# Nanobody replacements against a Rhizobium Rap1a immunity protein domain-containing protein

Target: MKRPAVLRFVLPLLALFSSTTAHADPAFMTGNKLFEYCQTNRLFVVGYMMGVVDKGLYDSSAADYGLTREPDSRELKVIGTFVRTNRCVPDGATSGQMVDVICKWLNEHPADRHKYGPTLINNAFAEVWPCE

Starting nanobody, numbered sequentially: QVQLVESGGGSVQAGGSLRLSCAASGVTSRIYEMGWFRQAPGKQREFVAAIHLPGEITYYADSVKGRFTITRDNAKNTMYLQMDSLKPEDTAVYYCNAKRLTLSGRIERYWGQGTQVTVSS

A model of the two together, with the target as the first chain:
Amino acid sequence: MKRPAVLRFVLPLLALFSSTTAHADPAFMTGNKLFEYCQTNRLFVVGYMMGVVDKGLYDSSAADYGLTREPDSRELKVIGTFVRTNRCVPDGATSGQMVDVICKWLNEHPADRHKYGPTLINNAFAEVWPCE
Amino acid sequence: QVQLVESGGGSVQAGGSLRLSCAASGVTSRIYEMGWFRQAPGKQREFVAAIHLPGEITYYADSVKGRFTITRDNAKNTMYLQMDSLKPEDTAVYYCNAKRLTLSGRIERYWGQGTQVTVSS
């Protein structure tokens, strides 16, 4: 008896789709995963990095708003220090250039790849663009 | 560099209205707040109103709440201050102000040249 060809094609397709999406952790990208994307899907790294930079700038603006309204708040001063970064990315830097820095840094720092993406992005930028 | 140009100042009777404009030009990417300050002769410059562009939050000095309204034209990098129920105490030079974030997260502040508002009794 011949097995139906339709059933063979359906099973591989369903297995591919069901195994990759149902168990993804929605947060805290690691350097290991980000480094994999540097090699297999650079556009993903561009989008991820832009999201991290956008959120960081959004948080910096929010901290400034809070301190403008309550300049003597100890709690807001602490939060403001926490959201500031130790990096001085040139204002003319392109997203492509910034991703090149991230991917090179991840390649050179395998011991740090278990850490979270925003931390590693900041470390990469701080190494090549330190603040004085 | 951001250049700010105010317009719409003038003289008006108490109870009248004026509308100030502030146009931003130059490197306007990542401007995150625009606002107004004023300075009467012999006094310190004081905050009037601002719009915080992320979240589009407006806020006002207590002395102008309910009388002044700040708005922004999304297409033109232009901010407006509608001033209603004007009082002689509102007489001042009004300055447009902008805050910009660099990619490094540093805050840059820019000021316009000012526009005179005079409210007669």

All structures and binding changes here were predicted, not measured.

## Trial 1: Arg30Gly, Thr102Ser, Glu108Gly

What these replacements did to predicted binding was weaken it relative to the parent, the best design so far. Arg30 in CDR1 had formed a salt bridge with target Asp91, which glycine could not keep. That was the likeliest cost, though not isolated: position 102 only grazed target Leu57 and Asp91 either way, and 108 made no lasting contact.

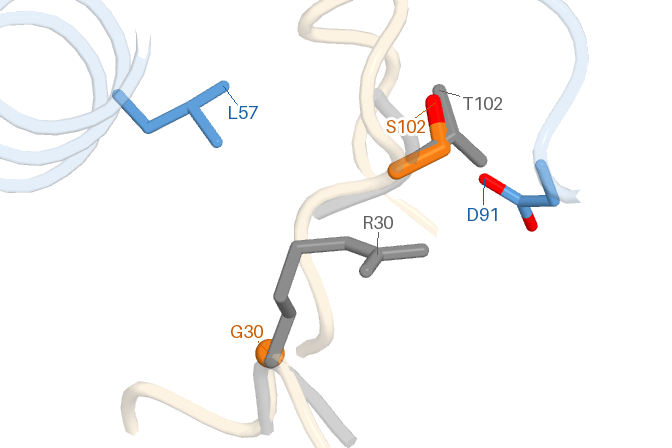
Thr102Ser and Arg30Gly with target Leu57 and Asp91, showing old side chains in gray, new ones in orange and target residues in blue. Throughout, dashed lines are the polar contacts of just the one model drawn; the discussion ignores those that don't recur across predictions.

## Trial 2: Pro54Ala

The binder with Pro54Ala was expected to bind far less avidly than the parent. Pro54 in CDR2 had rested against Tyr58 on a target helix, and the alanine variant could not be placed reliably. Losing the ring may have cost both contact and loop rigidity.

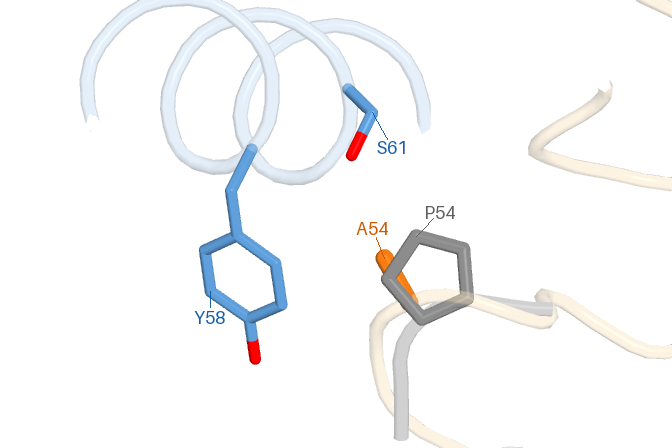
Pro54Ala with target Tyr58 and Ser61.

## Trial 3: Pro54Gly, Ile57Thr, Arg100Tyr

The binder bearing these replacements stuck far worse than the parent in the prediction. Pro54 and Ile57 had offered nonpolar surfaces to target Tyr58 and Tyr65, while Arg100 in CDR3 had paired with target Asp91. No dependable binding mode emerged, and any of the three could have been responsible.

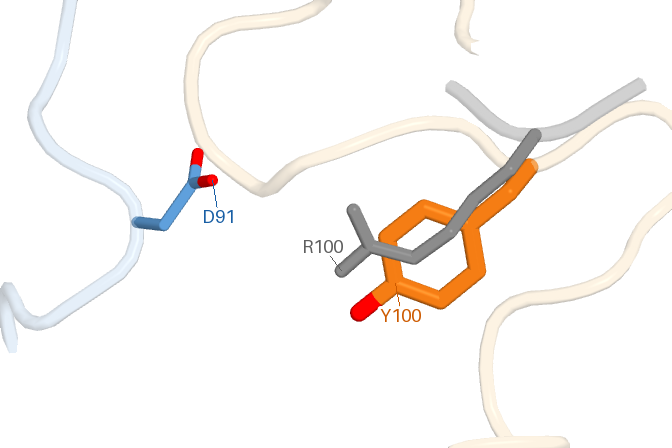
Arg100Tyr with target Asp91.

## Trial 4: Tyr32Asn

Tyr32Asn seemed to diminish predicted affinity. The CDR1 tyrosine had lain against target Ser61 and Asp64, hydrogen bonding to the latter; the shorter asparagine only bonded to Ser61. Binder His52 and Ser104 gained hydrogen bonds, but Leu103 lost its hold on target Asp91 and Ser104 left target Cys88. The ring may therefore have helped position CDR3.

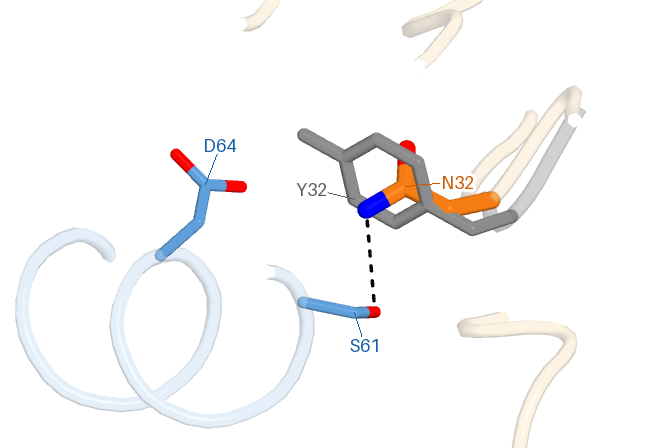
Tyr32Asn with target Ser61 and Asp64.

## Trial 5: Met34Leu

The Met34Leu mutant was predicted to bind more avidly than the parent, and became the new parent. Neither residue touched the target consistently, so contacts did not explain the gain. This position usually faces into a nanobody's core, where leucine may have supported CDR1 better.

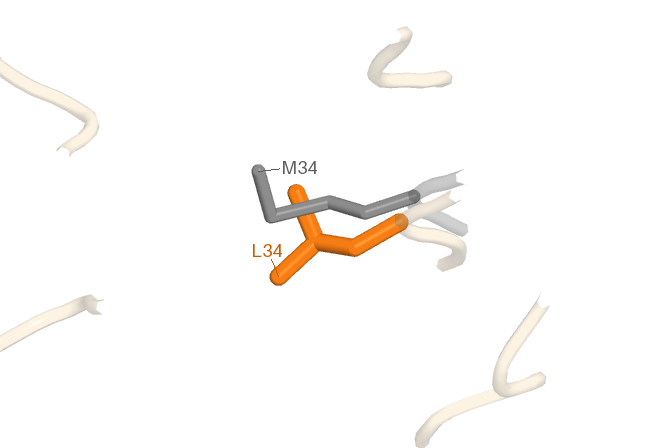
Met34Leu, with no target residue near enough to draw.

## Trial 6: Lys99Tyr

What Lys99Tyr did to computed binding was weaken it sharply. This CDR3 lysine had made a salt bridge to target Asp64 and a hydrogen bond to target Thr68. The tyrosine variant had no reliable placement, suggesting that a bulky neutral ring was a poor substitute for a flexible positive chain.

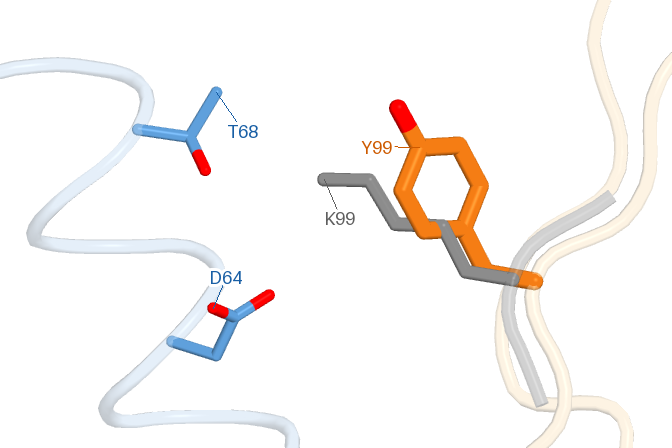
Lys99Tyr with target Asp64 and Thr68.

## Trial 7: Pro54Tyr, Arg100Glu, Arg106Lys

The binder with this trio was expected to bind much less avidly than the parent, and its position was uncertain. Glu100 put a negative charge where arginine had paired with target Asp91, and Tyr54 added bulk where proline had met target Tyr58. Either could have hurt; Arg106 had made no regular contact.

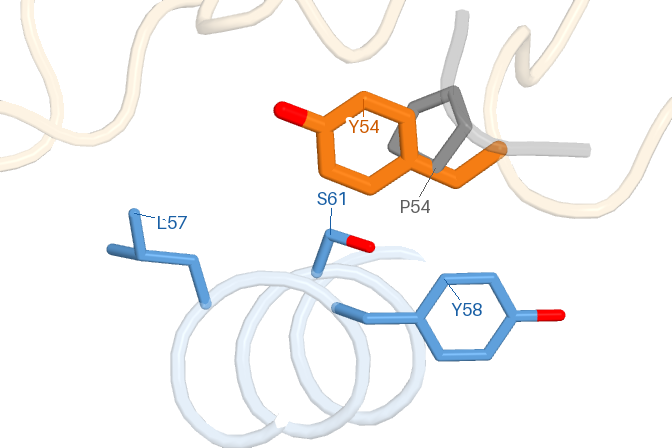
Pro54Tyr with target Leu57, Tyr58 and Ser61.

## Trial 8: Pro54Ala

The binder bearing Pro54Ala, now alongside Leu34, stuck far worse than the parent in the model. Proline's contact with target Tyr58 again gave way to an unresolved binding mode, so Leu34 did not rescue this replacement.

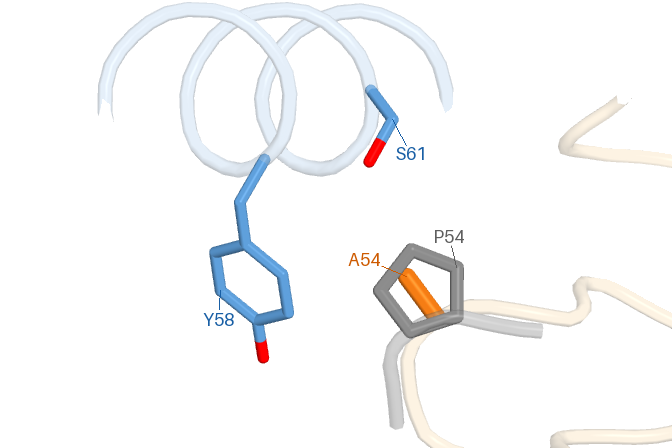
Pro54Ala with target Tyr58 and Ser61.

## Trial 9: Ser104Val

Ser104Val seemed to diminish predicted affinity greatly. The small CDR3 serine had nestled against Cys88 in a target loop, and valine yielded no trustworthy complex. Its branched, nonpolar side chain may have fitted poorly so near that loop.

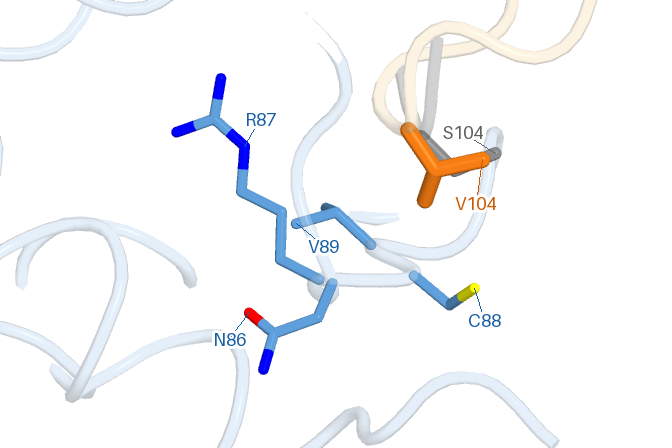
Ser104Val with target Asn86, Arg87, Cys88 and Val89.

## Trial 10: Leu34Met, Gly55Asp, Thr102Ser

This mutant was predicted to bind far less avidly than the parent. Asp55 gained a hydrogen bond to target Tyr58, and His52 one to target Ser61. However, binder His52 and Ile57 left target Tyr65, binder Tyr59 left target Thr68, and Ser102 only brushed the target Asp91 that threonine had leaned on. The new bonds apparently could not offset these losses and the reversal of Met34Leu.

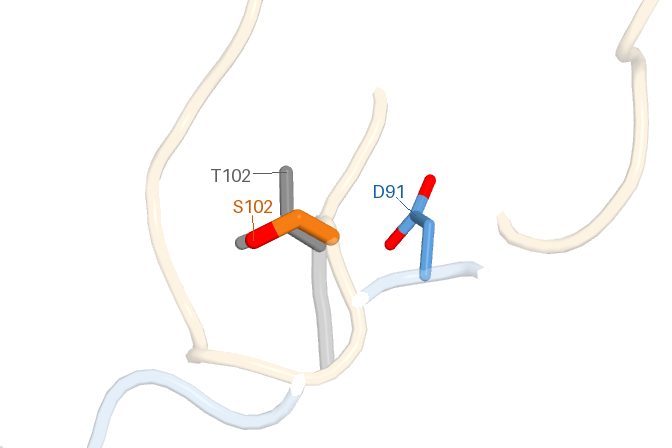
Thr102Ser with target Asp91.

## Trial 11: Ile57Pro

What Ile57Pro did to modelled binding was weaken it. Proline still touched target Tyr65, as isoleucine had, but nearby binder Tyr59 lost target Arg69. Proline restricts the backbone and lacks an amide hydrogen, so it may have distorted this end of CDR2.

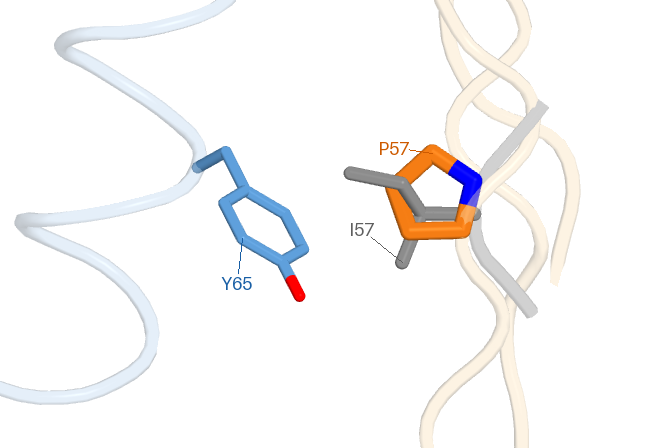
Ile57Pro with target Tyr65.

## Trial 12: Thr102Pro, Leu103Glu, Ser104Asp

The binder with these CDR3 replacements was expected to bind far less avidly than the parent. The original residues had lined target Cys88, Val89 and Asp91, with Leu103's backbone hydrogen bonding to Asp91. No credible pose remained. The new acids may have been repelled by Asp91, or proline may have reshaped the loop.

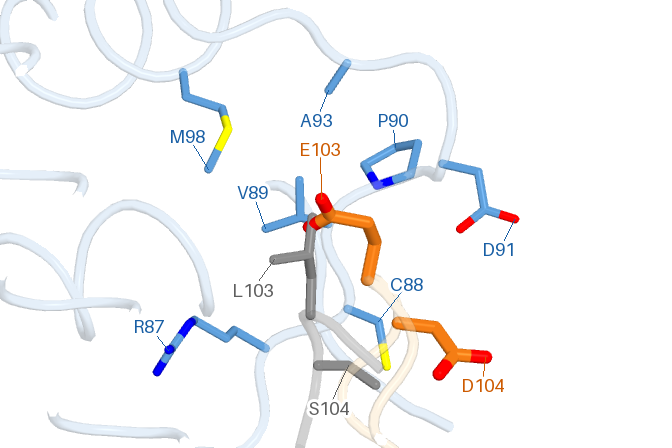
Leu103Glu and Ser104Asp with target Cys88, Val89, Asp91 and their neighbors.

## Trial 13: Tyr59Thr

The binder bearing Tyr59Thr stuck worse than the parent in the prediction. Tyrosine had spanned target Tyr65, Thr68 and Arg69, whereas threonine reached only Tyr65. Binder Lys99 also lost its hydrogen bond to Thr68. Covering this stretch of helix probably took a larger side chain.

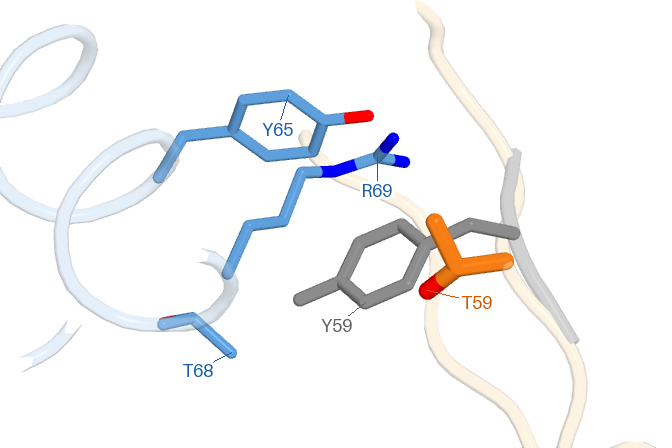
Tyr59Thr with target Tyr65, Thr68 and Arg69.

## Trial 14: Pro54Ala, Gly55Leu, Thr102Arg

Together these replacements seemed to enhance predicted affinity, and all were carried forward. Gly55 had made no stable contact, but leucine settled against target Tyr58, Ala62 and Tyr65. Ala54 retained Tyr58, and Arg102 lay against target Asp91 as threonine had, without a salt bridge. Binder His52 gained a hydrogen bond to the backbone of target Ser61, although Lys99 lost its bond to target Thr68 and binder Glu33 came close to the like-charged target Asp64.

Leu55's nonpolar contacts plausibly explained the gain, but it was never tested alone. Pro54Ala, damaging by itself, evidently depended on its company.

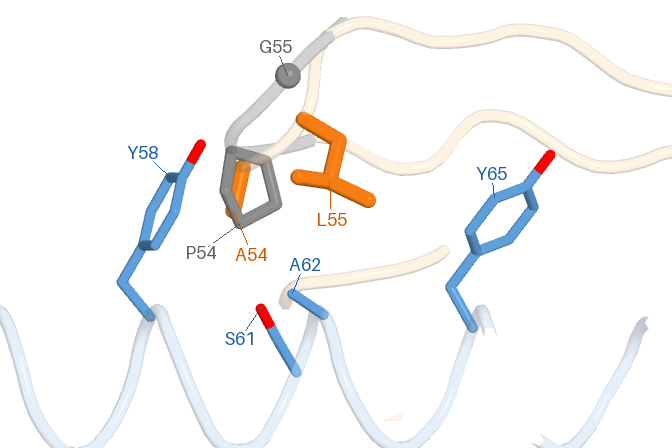
Gly55Leu and Pro54Ala with target Tyr58, Ser61, Ala62 and Tyr65.

## Trial 15: His52Asn, Leu103Trp, Ile107Arg

This mutant was predicted to bind much less avidly than the parent, with no convincing arrangement on the target. His52 had touched target Ser61 and Tyr65, Leu103 target Val89 and Asp91, and Ile107 target Asp64. Tryptophan may have been too large, but the replacements' effects could not be separated.

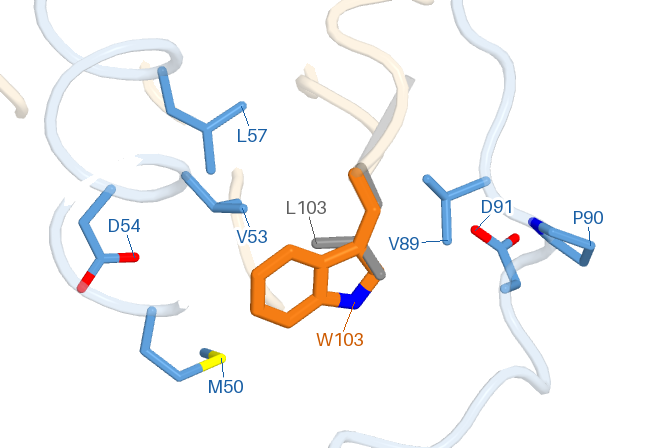
Leu103Trp with target Val53, Leu57, Val89, Asp91 and their neighbors.

## Trial 16: Leu55Ile, Leu101Lys, Leu103Ile

What these replacements did to predicted binding was weaken it substantially. Ile55 kept leucine's contacts. Lys101 retained target Leu57 and Ser61 and hydrogen bonded to Ser60, but brought positive charge near target Arg84. Ile103 kept target Val89 and the backbone bond to Asp91, yet no longer rested against that aspartate, which binder Glu108 now approached. Charge repulsion and a poorer fit may both have contributed.

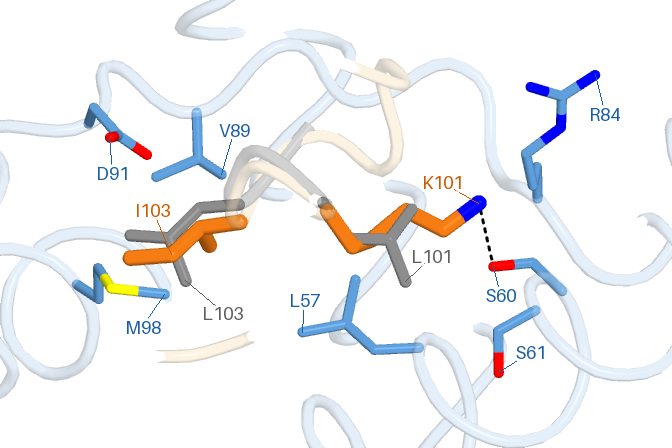
Leu103Ile and Leu101Lys with target Leu57, Ser60, Ser61, Arg84, Val89 and Asp91.

## What the predictions favored

The best design came from trial 14 and carried Met34Leu, Pro54Ala, Gly55Leu and Thr102Arg. Its predicted binding was far better than the starting nanobody's, with moderate confidence in the interface.

Final nanobody: QVQLVESGGGSVQAGGSLRLSCAASGVTSRIYELGWFRQAPGKQREFVAAIHLALEITYYADSVKGRFTITRDNAKNTMYLQMDSLKPEDTAVYYCNAKRLRLSGRIERYWGQGTQVTVSS

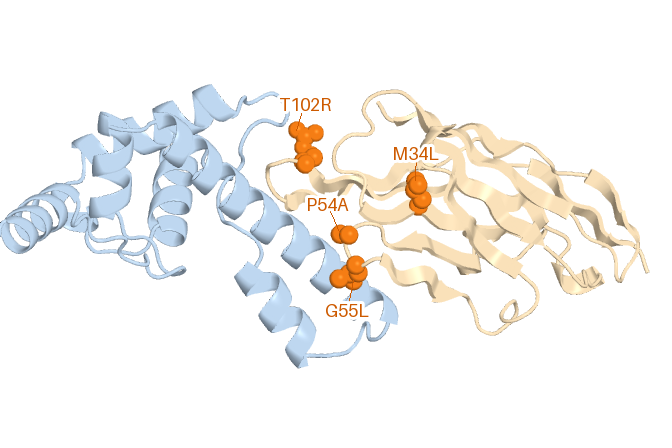
The final complex, with the target pale blue, the binder pale orange and side chains differing from the start as orange spheres.

Along the target helix, the predictions favored nonpolar and aromatic cover: binder His52, Ala54, Leu55, Ile57 and Tyr59 around target Tyr58 and Tyr65, Tyr32 at target Ser61 and Asp64, and Leu101 against target Leu57. Away from the interface, leucine beat methionine at binder position 34.

The target's acids were best met by positive side chains, with Lys99 at Asp64 and Arg30 and Arg100 at Asp91, though only Lys99 was tested alone. The target loop from Cys88 to Asp91 suited leucine at binder position 103 and a small serine at 104.

The predictions argued against shrinking binder Tyr32 or Tyr59, putting proline at 57, or swapping Pro54 for alanine alone. More tentatively, they disfavored acids near target Asp91, positive charge near target Arg84, and trading broad side-chain contact for new hydrogen bonds.